User: The target is the enamine deaminase RidA from Pseudomonadota.

Target sequence: MNHAVSAADRRLDALVAGEPELQPSGRYSSFFQIGDCWVSSGVVGRQGGAIIAGPLRSEEDVPIGERAAAAAVLLILRAAQKALGTLDRVDRVVTLQGFISSTADFRDHVRVMDAASACLQDVLPQSPLPARTAVGVASLPGGGAVEVIMVLATRDIPD

Starting binder: DEEDKYYESVKKYIEIAVEEGYLGAPKIIPLSKDKKGFKMILQNKKTGEIVERYIANNKVIKEN

Modelled complex:
């Protein structure tokens, strides 16, 4: 249905070209819709289906974190696109919660999550920047570097 | 339109990079606000080597 594809959908589709879809890996929902809120599960950043590994130990690991954060955002947006049918149904990104597997010496959580924010701006430039958390954790599933949760406000689209 | 051409080029060069053995979903940075070109930050899947590739007018113009 090419004539139903929005600009946001085209931007997302280009950025994830050739990437496999995320598959559920446990006993949980991939997302939850309540009213006008779409809530993702936690998504660990992956490229080519493989988890981008942490922990982040120092500022030289920031690029690894940036890739993982952006990858997690793209996976969540693909899930939202599938669930909603089009990213035009996204009114705005409400929250962006980042969990960064990091050692006690790592200090650059904001730089890592700024890559997630930039990724959102690339796909959804009209959405205001979300409320955001960027916090270190001891470990993440599969040894991942960054896990992200997002809440989206959705809207109805006239036919 | 110009945005459509930009993202068609982005898609093309991501697909080429993946075929060359780089990880997908690379970081894409526009070279200008009018999106006439972009930089890709690529990581080799097997070696981890980082390469920066610059595209303008749907052609590679520079690589690190």
């Amino acid at each position: 249905m090419n004539h139903a594809v929005s600009a946001a959908d085209r931007r997302l589709d280009a950025l994830v070209a050739g990437e496999p879809e995320l598959q559920p890996s446990g006993r949980y929902s991939s997302f939850f819709q309540i009213g006008d809120c779409w809530v993702s599960s936690g998504v660990v950043g992956r490229q080519g289906g493989a988890i981008i590994a942490g922990p982040l130990r120092s500022e030289e690991d920031v690029p690894i974190g940036e890739r993982a954060a952006a990858a997690a955002v793209l996976l969540i947006l693909r899930a939202a696109q599938k669930a909603l049918g089009t990213l035009d149904r996204v009114d705005r990104v409400v929250t962006l919660q980042g969990f960064i597997s990091s050692t006690a010496d790592f200090r650059d959580h904001v730089r890592v999550m700024d890559a997630a924010s930039a990724c959102l701006q690339d796909v959804l430039p009209q959405s205001p920047l979300p409320a955001r958390t960027a916090v270190g954790v001891a470990s993440l599933p599969g040894g991942g570097a960054v896990e992200v949760i997002m809440v989206l406000a959705t809207r109805d689209i006239p036919d | 339109d110009e945005e459509d051409k930009y993202y068609e080029s982005v898609k093309k060069y991501i697909e080429i990079a993946v075929e060359e053995g780089y990880l997908g979903a690379p970081k894409i940075i526009p070279l200008s606000k009018d999106k006439k070109g972009f930089k890709m930050i690529l990581q080799n899947k097997k070696t981890g080597e980082i390469v920066e590739r610059y595209i303008a007018n749907n052609k590679v113009i520079k690589e690190n």

Reply: Every structure and binding outcome here is predicted rather than measured.

User: Binder Asp4, in the first helix, forms a salt bridge with target Arg10. Would D4E bind weaker or stronger than the starting design?

Reply: Stronger, by prediction, so it becomes the current lead. Glu4 packs against Arg10 without the salt bridge, and binder Tyr7 now meets Arg10 too. The longer side chain may fit better.

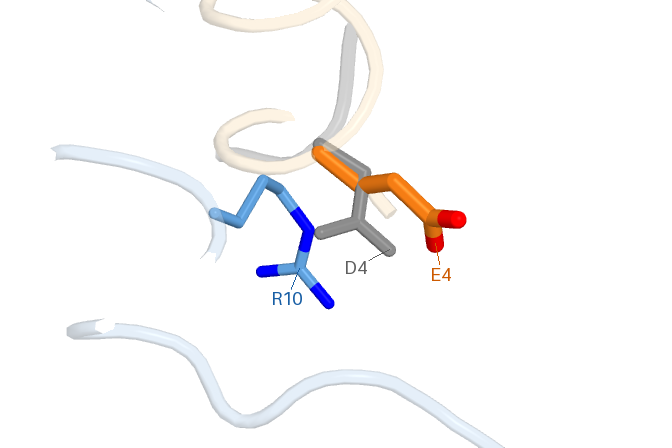
D4E beside target Arg10, with the old side chain gray, the new one orange and target residues blue. These views use one predicted model apiece and draw its polar contacts as dashes; some don't hold up in repeat predictions, and the text doesn't count them.

User: Binder Leu23, in a loop, rests on target Gln47. Does L23N leave the target bound more firmly?

Reply: No, the prediction is far weaker, with no reliable binding arrangement. A small polar amide may be a poor substitute for leucine's nonpolar surface.

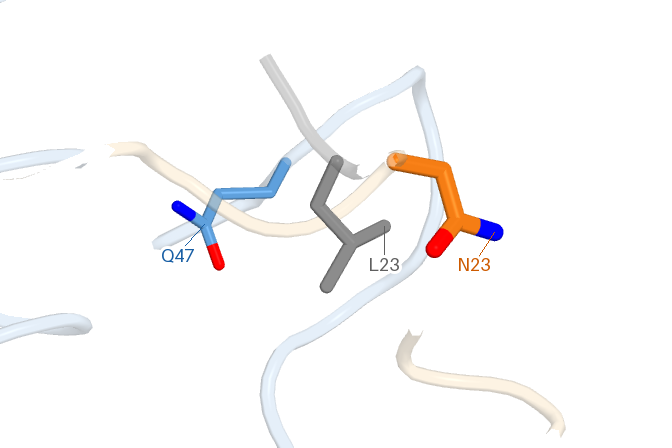
L23N overlaid on the earlier pose, with target Gln47.

User: Binder Ile14, in the helix, touches target Leu15, while Lys27, in the first strand, has no steady partner. Do I14V and K27R together change the hold?

Reply: Yes, the predicted hold improves, making this the current lead. The binder shifts: Val14 meets target Ala17, and Arg27 lies against target Glu66 and Arg67, forming a salt bridge with Glu66. Binder Tyr7 gains a hydrogen bond to the target's Asp122 backbone, though packing on target Arg10 is lost. Either replacement could be responsible.

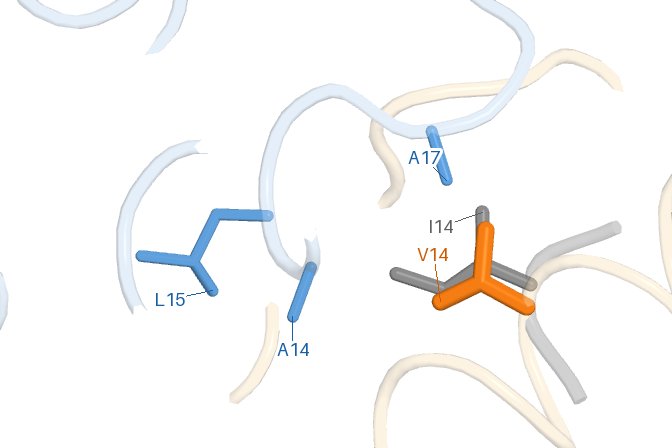
I14V with target Ala14, Leu15 and Ala17.

User: On this lead, would L23N, at the contact with target Gln47, bind weaker or stronger?

Reply: Weaker, the prediction says. Asn23 touches target Gln47 and Gly48, but apparently still cannot match leucine's packing.

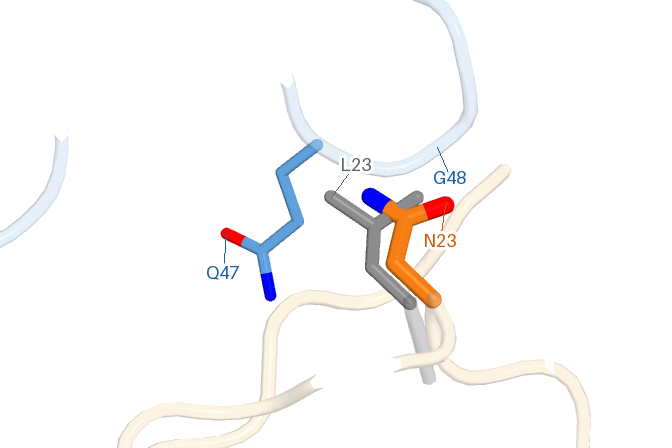
L23N with target Gln47 and Gly48.

User: Does L23E, putting an acid against target Gln47, give firmer binding?

Reply: No, predicted binding is much weaker. Glu23 still reaches Gln47, but partly burying a charge may be costly.

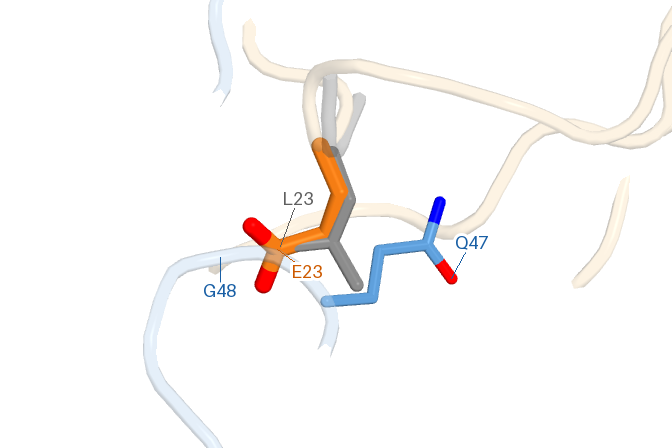
L23E with target Gln47 and Gly48.

User: Binder Arg27 pairs with target Glu66 and touches Arg67. Does R27A alter the grip?

Reply: Yes, the modelled grip loosens. Ala27 keeps only Arg67, and the binder shifts toward target Ala115 and Ala118, losing some helix contacts with target Ala14. This suggests the arginine helps, perhaps through its salt bridge.

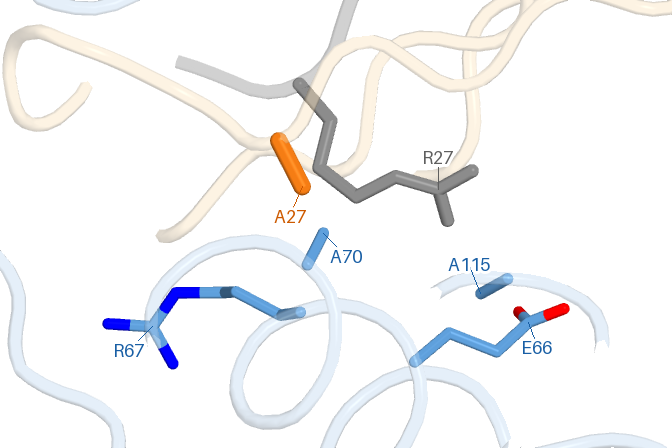
R27A with target Glu66, Arg67, Ala70 and Ala115.

User: Binder Glu3 forms a salt bridge with target Arg11. Binder Tyr7 covers target Arg11 and Ala14 and hydrogen-bonds to the Asp122 backbone. Is E3K with Y7H weaker or stronger?

Reply: Far weaker, by prediction, with no dependable pose. Lysine may repel Arg11 and histidine offers a smaller ring, but their effects cannot be separated.

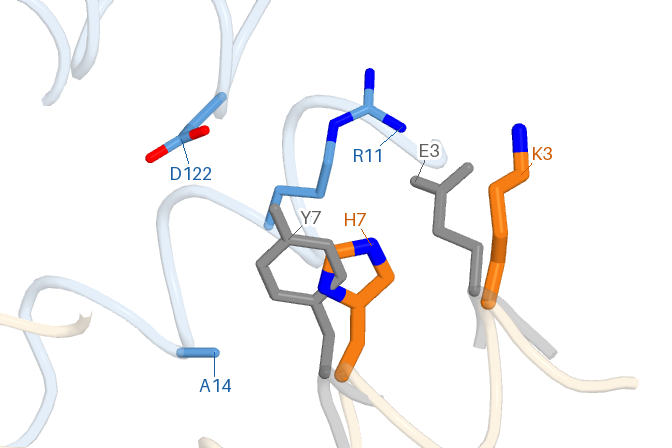
E3K and Y7H overlaid on the earlier pose, with target Arg11, Ala14 and Asp122.

User: Binder Glu4 now only grazes target Arg10. Does E4G bind more firmly?

Reply: No, it is expected to bind much less firmly. The contact stays marginal and does not explain this; glycine may destabilize the helix.

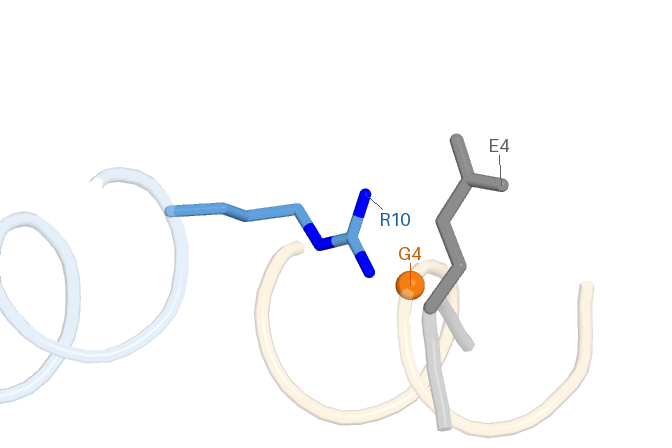
E4G with target Arg10.

User: Does Y7R, replacing the binder's ring over target Arg11 and Ala14, change the hold?

Reply: Yes, the predicted hold drops sharply, and no convincing pose emerges. Losing the ring and adding positive charge near target arginines could both hurt.

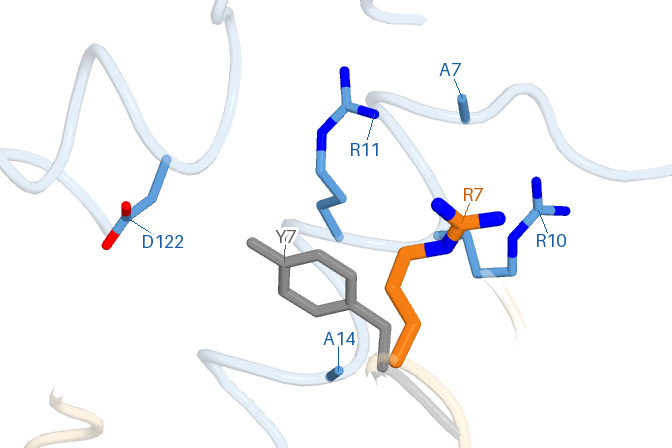
Y7R overlaid on the earlier pose, with target Ala7, Arg10, Arg11, Ala14 and Asp122.

User: Binder Ile28, in the first strand, sits against target Leu15. Would I28R be weaker or stronger?

Reply: Much weaker in the prediction, which finds no trustworthy placement. A charged group probably suits this hydrophobic contact poorly.

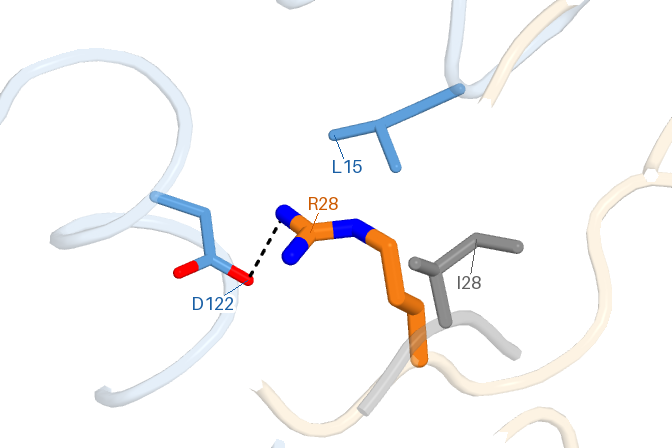
I28R with target Leu15 and Asp122.

User: Binder Gln43, in the second strand, brushes target Gln47 and Arg67, and Ile50, in the third, has no steady contact. Does Q43N with I50D bind more firmly?

Reply: No, computed binding is far weaker. The contacts are essentially unchanged and offer no explanation. Aspartate might disturb the binder's sheet, though neither replacement is tested alone.

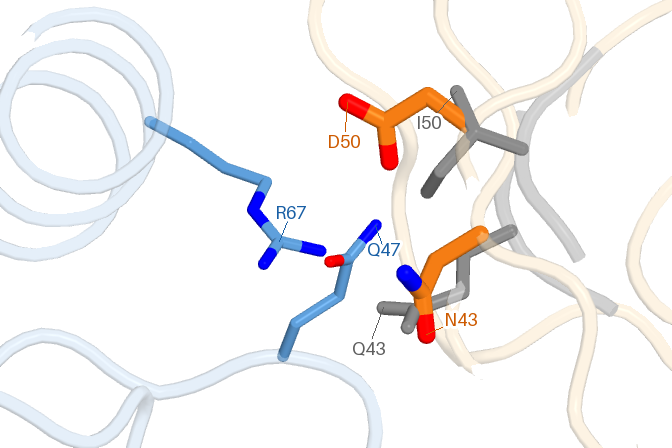
Q43N and I50D with target Gln47 and Arg67.

User: Binder Ala25, in the loop, touches target Val16 and Glu19, and makes backbone hydrogen bonds with target Ala17 and Gln47. Does A25H affect the grip?

Reply: Yes, the predicted grip is far poorer, with no settled pose. A rigid, polar ring may fit badly here.

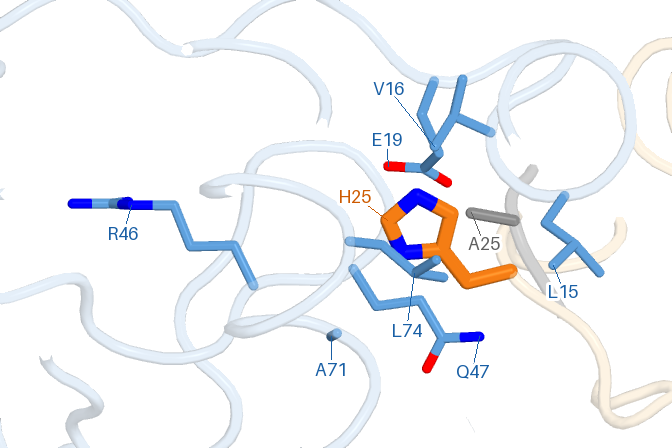
A25H with target Leu15, Val16, Glu19, Arg46, Gln47, Ala71 and Leu74.

User: Binder Pro26 skims target Gln47, while Ile50 has no steady partner. Is P26E with I50M weaker or stronger?

Reply: Far weaker, by prediction, and the placement is uncertain. Proline may brace the loop, but the methionine could also contribute.

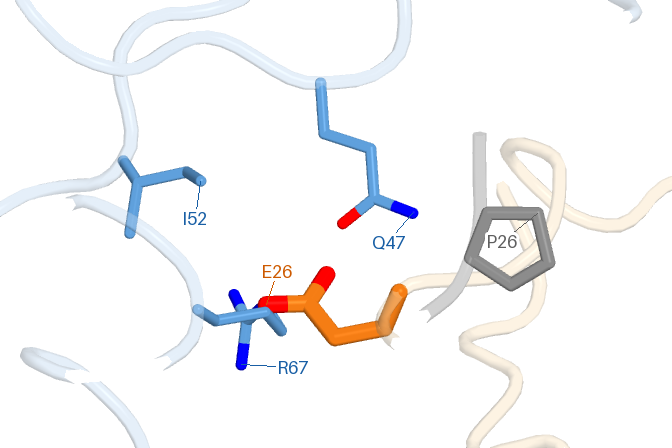
P26E overlaid on the earlier pose, with target Gln47, Ile52 and Arg67.

User: Does Y7K, at the binder's contact with target Arg11, Ala14 and Asp122, bind more firmly?

Reply: No, it is modelled as much weaker, without a credible pose. Like arginine, lysine trades a flat aromatic surface for a probably unwelcome positive charge.

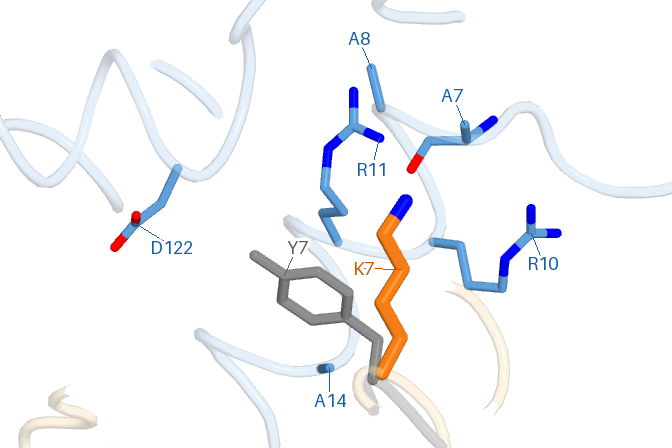
Y7K overlaid on the earlier pose, with target Ala7, Ala8, Arg10, Arg11, Ala14 and Asp122.

User: Binder Tyr13, in the helix, has no steady contact, and Leu23 leans on target Gln47. Do Y13F and L23T change the hold?

Reply: Yes, the expected hold falls steeply. Phe13 stays off the interface and Thr23 still meets Gln47. Losing leucine would fit the earlier mutants, but Y13F may share the blame.

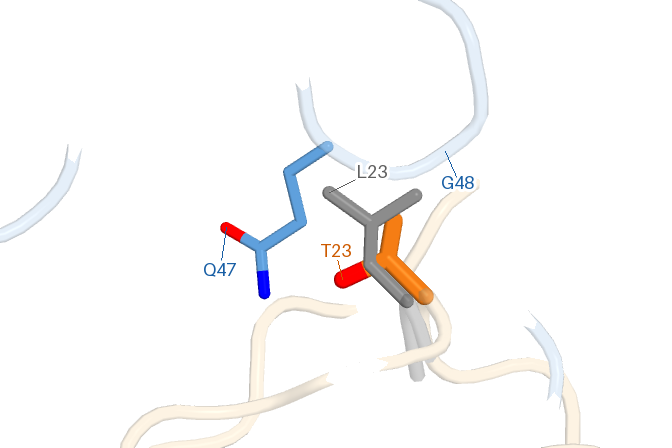
L23T with target Gln47 and Gly48.

User: The backbone of binder Gly24 hydrogen-bonds to target Gln47. Would G24Q be weaker or stronger?

Reply: Much weaker, as predicted. Gln24 keeps that bond, touches target Gly18 and Gly48, and hydrogen-bonds to the Gly18 backbone. However, binder Val14 and Ala25 lose target Ala17, binder Tyr7 loses its hydrogen bond, and binder Lys35 approaches the like-charged target Arg11. The loop may need glycine's compactness.

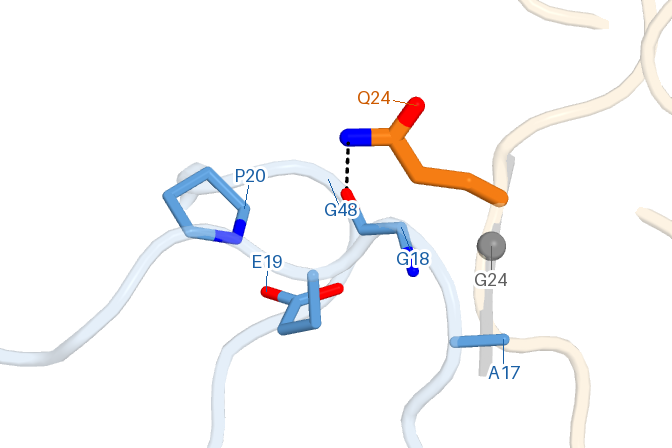
G24Q with target Ala17, Gly18, Glu19, Pro20 and Gly48.

User: Binder Lys11, in the helix, touches target Ala14, and Leu23 touches target Gln47. Does K11L with L23F bind more firmly?

Reply: No, predicted binding is far weaker. Leu11 keeps Ala14, while Phe23 covers Gln47 and target Gly48. These contacts do not explain the drop, which could come from either replacement.

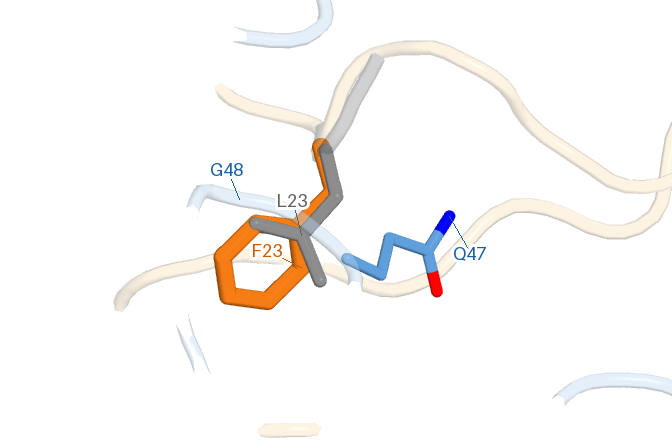
L23F with target Gln47 and Gly48.

User: Does L23Q, again facing target Gln47, make a difference?

Reply: Yes, the modelled hold is much worse, although Gln23 keeps the contact and binder Glu4 regains target Arg10. Leucine's shape and nonpolar character both seem to matter.

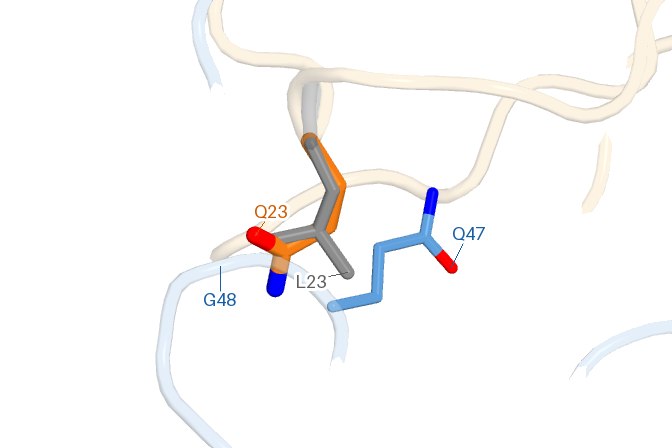
L23Q with target Gln47 and Gly48.

User: Binder Glu19, in the helix, has no steady contact, while Ala25 meets the target's Val16, Ala17, Glu19 and Gln47. Is E19K with A25L weaker or stronger?

Reply: Stronger, by prediction, so this becomes the current lead. Lys19 has no steady partner either. Leu25 packs against target Val16, Glu19, Gln47 and Ala71, though the backbone hydrogen bonds at this position disappear, as does binder Tyr7's. Binder Glu4 and Glu15 regain target Arg10 and Ala17, respectively. Leucine may fill a hollow that histidine suits poorly, but its effect is not isolated from E19K.

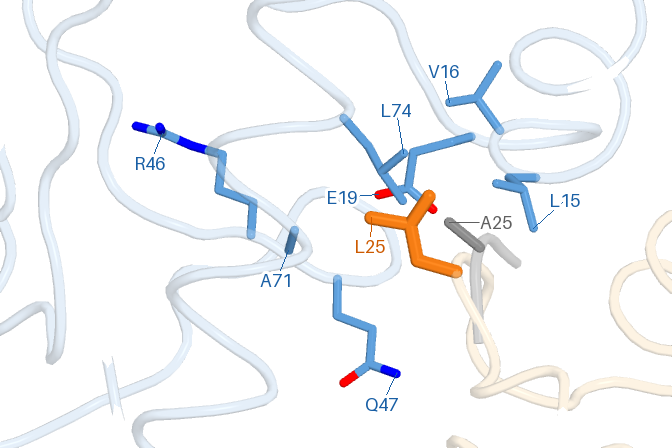
A25L with target Leu15, Val16, Glu19, Arg46, Gln47, Ala71 and Leu74.

User: Which design is best overall, and what does this target want?

Reply: That last mutant, carrying D4E, I14V, E19K, A25L and K27R, has a confidently modelled interface and is predicted to bind far better than the start.

Final binder: DEEEKYYESVKKYVEIAVKEGYLGLPRIIPLSKDKKGFKMILQNKKTGEIVERYIANNKVIKEN

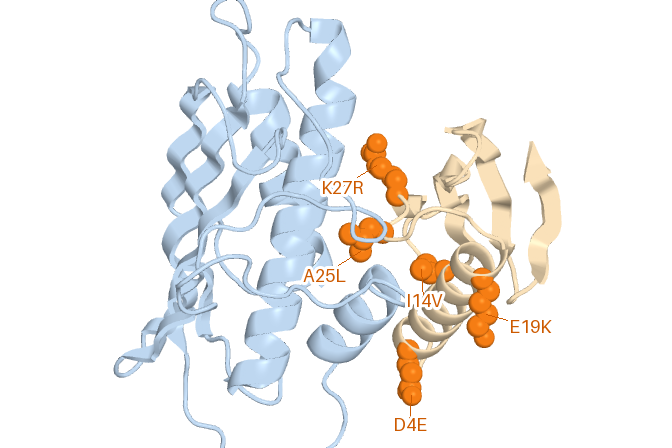
The final complex, with the target pale blue, the binder pale orange and side chains that differ from the start as orange spheres.

In the binder's helix, the predictions favor glutamates at 3 and 4 facing target Arg11 and Arg10, and Tyr7 lying across those arginines and target Ala14. Binder Val10 and Lys11 also cover Ala14, while Val14 and Glu15 meet target Ala17.

In the loop and strand, they favor Leu23 and Gly24 against target Gln47, and hydrophobic Ile28 on target Leu15. Binder Leu25, reaching target Val16 and Ala71, belongs to the best design, though it arrives with another replacement. Arginine is preferred to alanine at 27, even though its salt bridge is not among the final contacts.

They argue against positive charge at binder positions 7 and 28, glycine at 4, polar side chains at 23, glutamine at 24 and histidine at 25.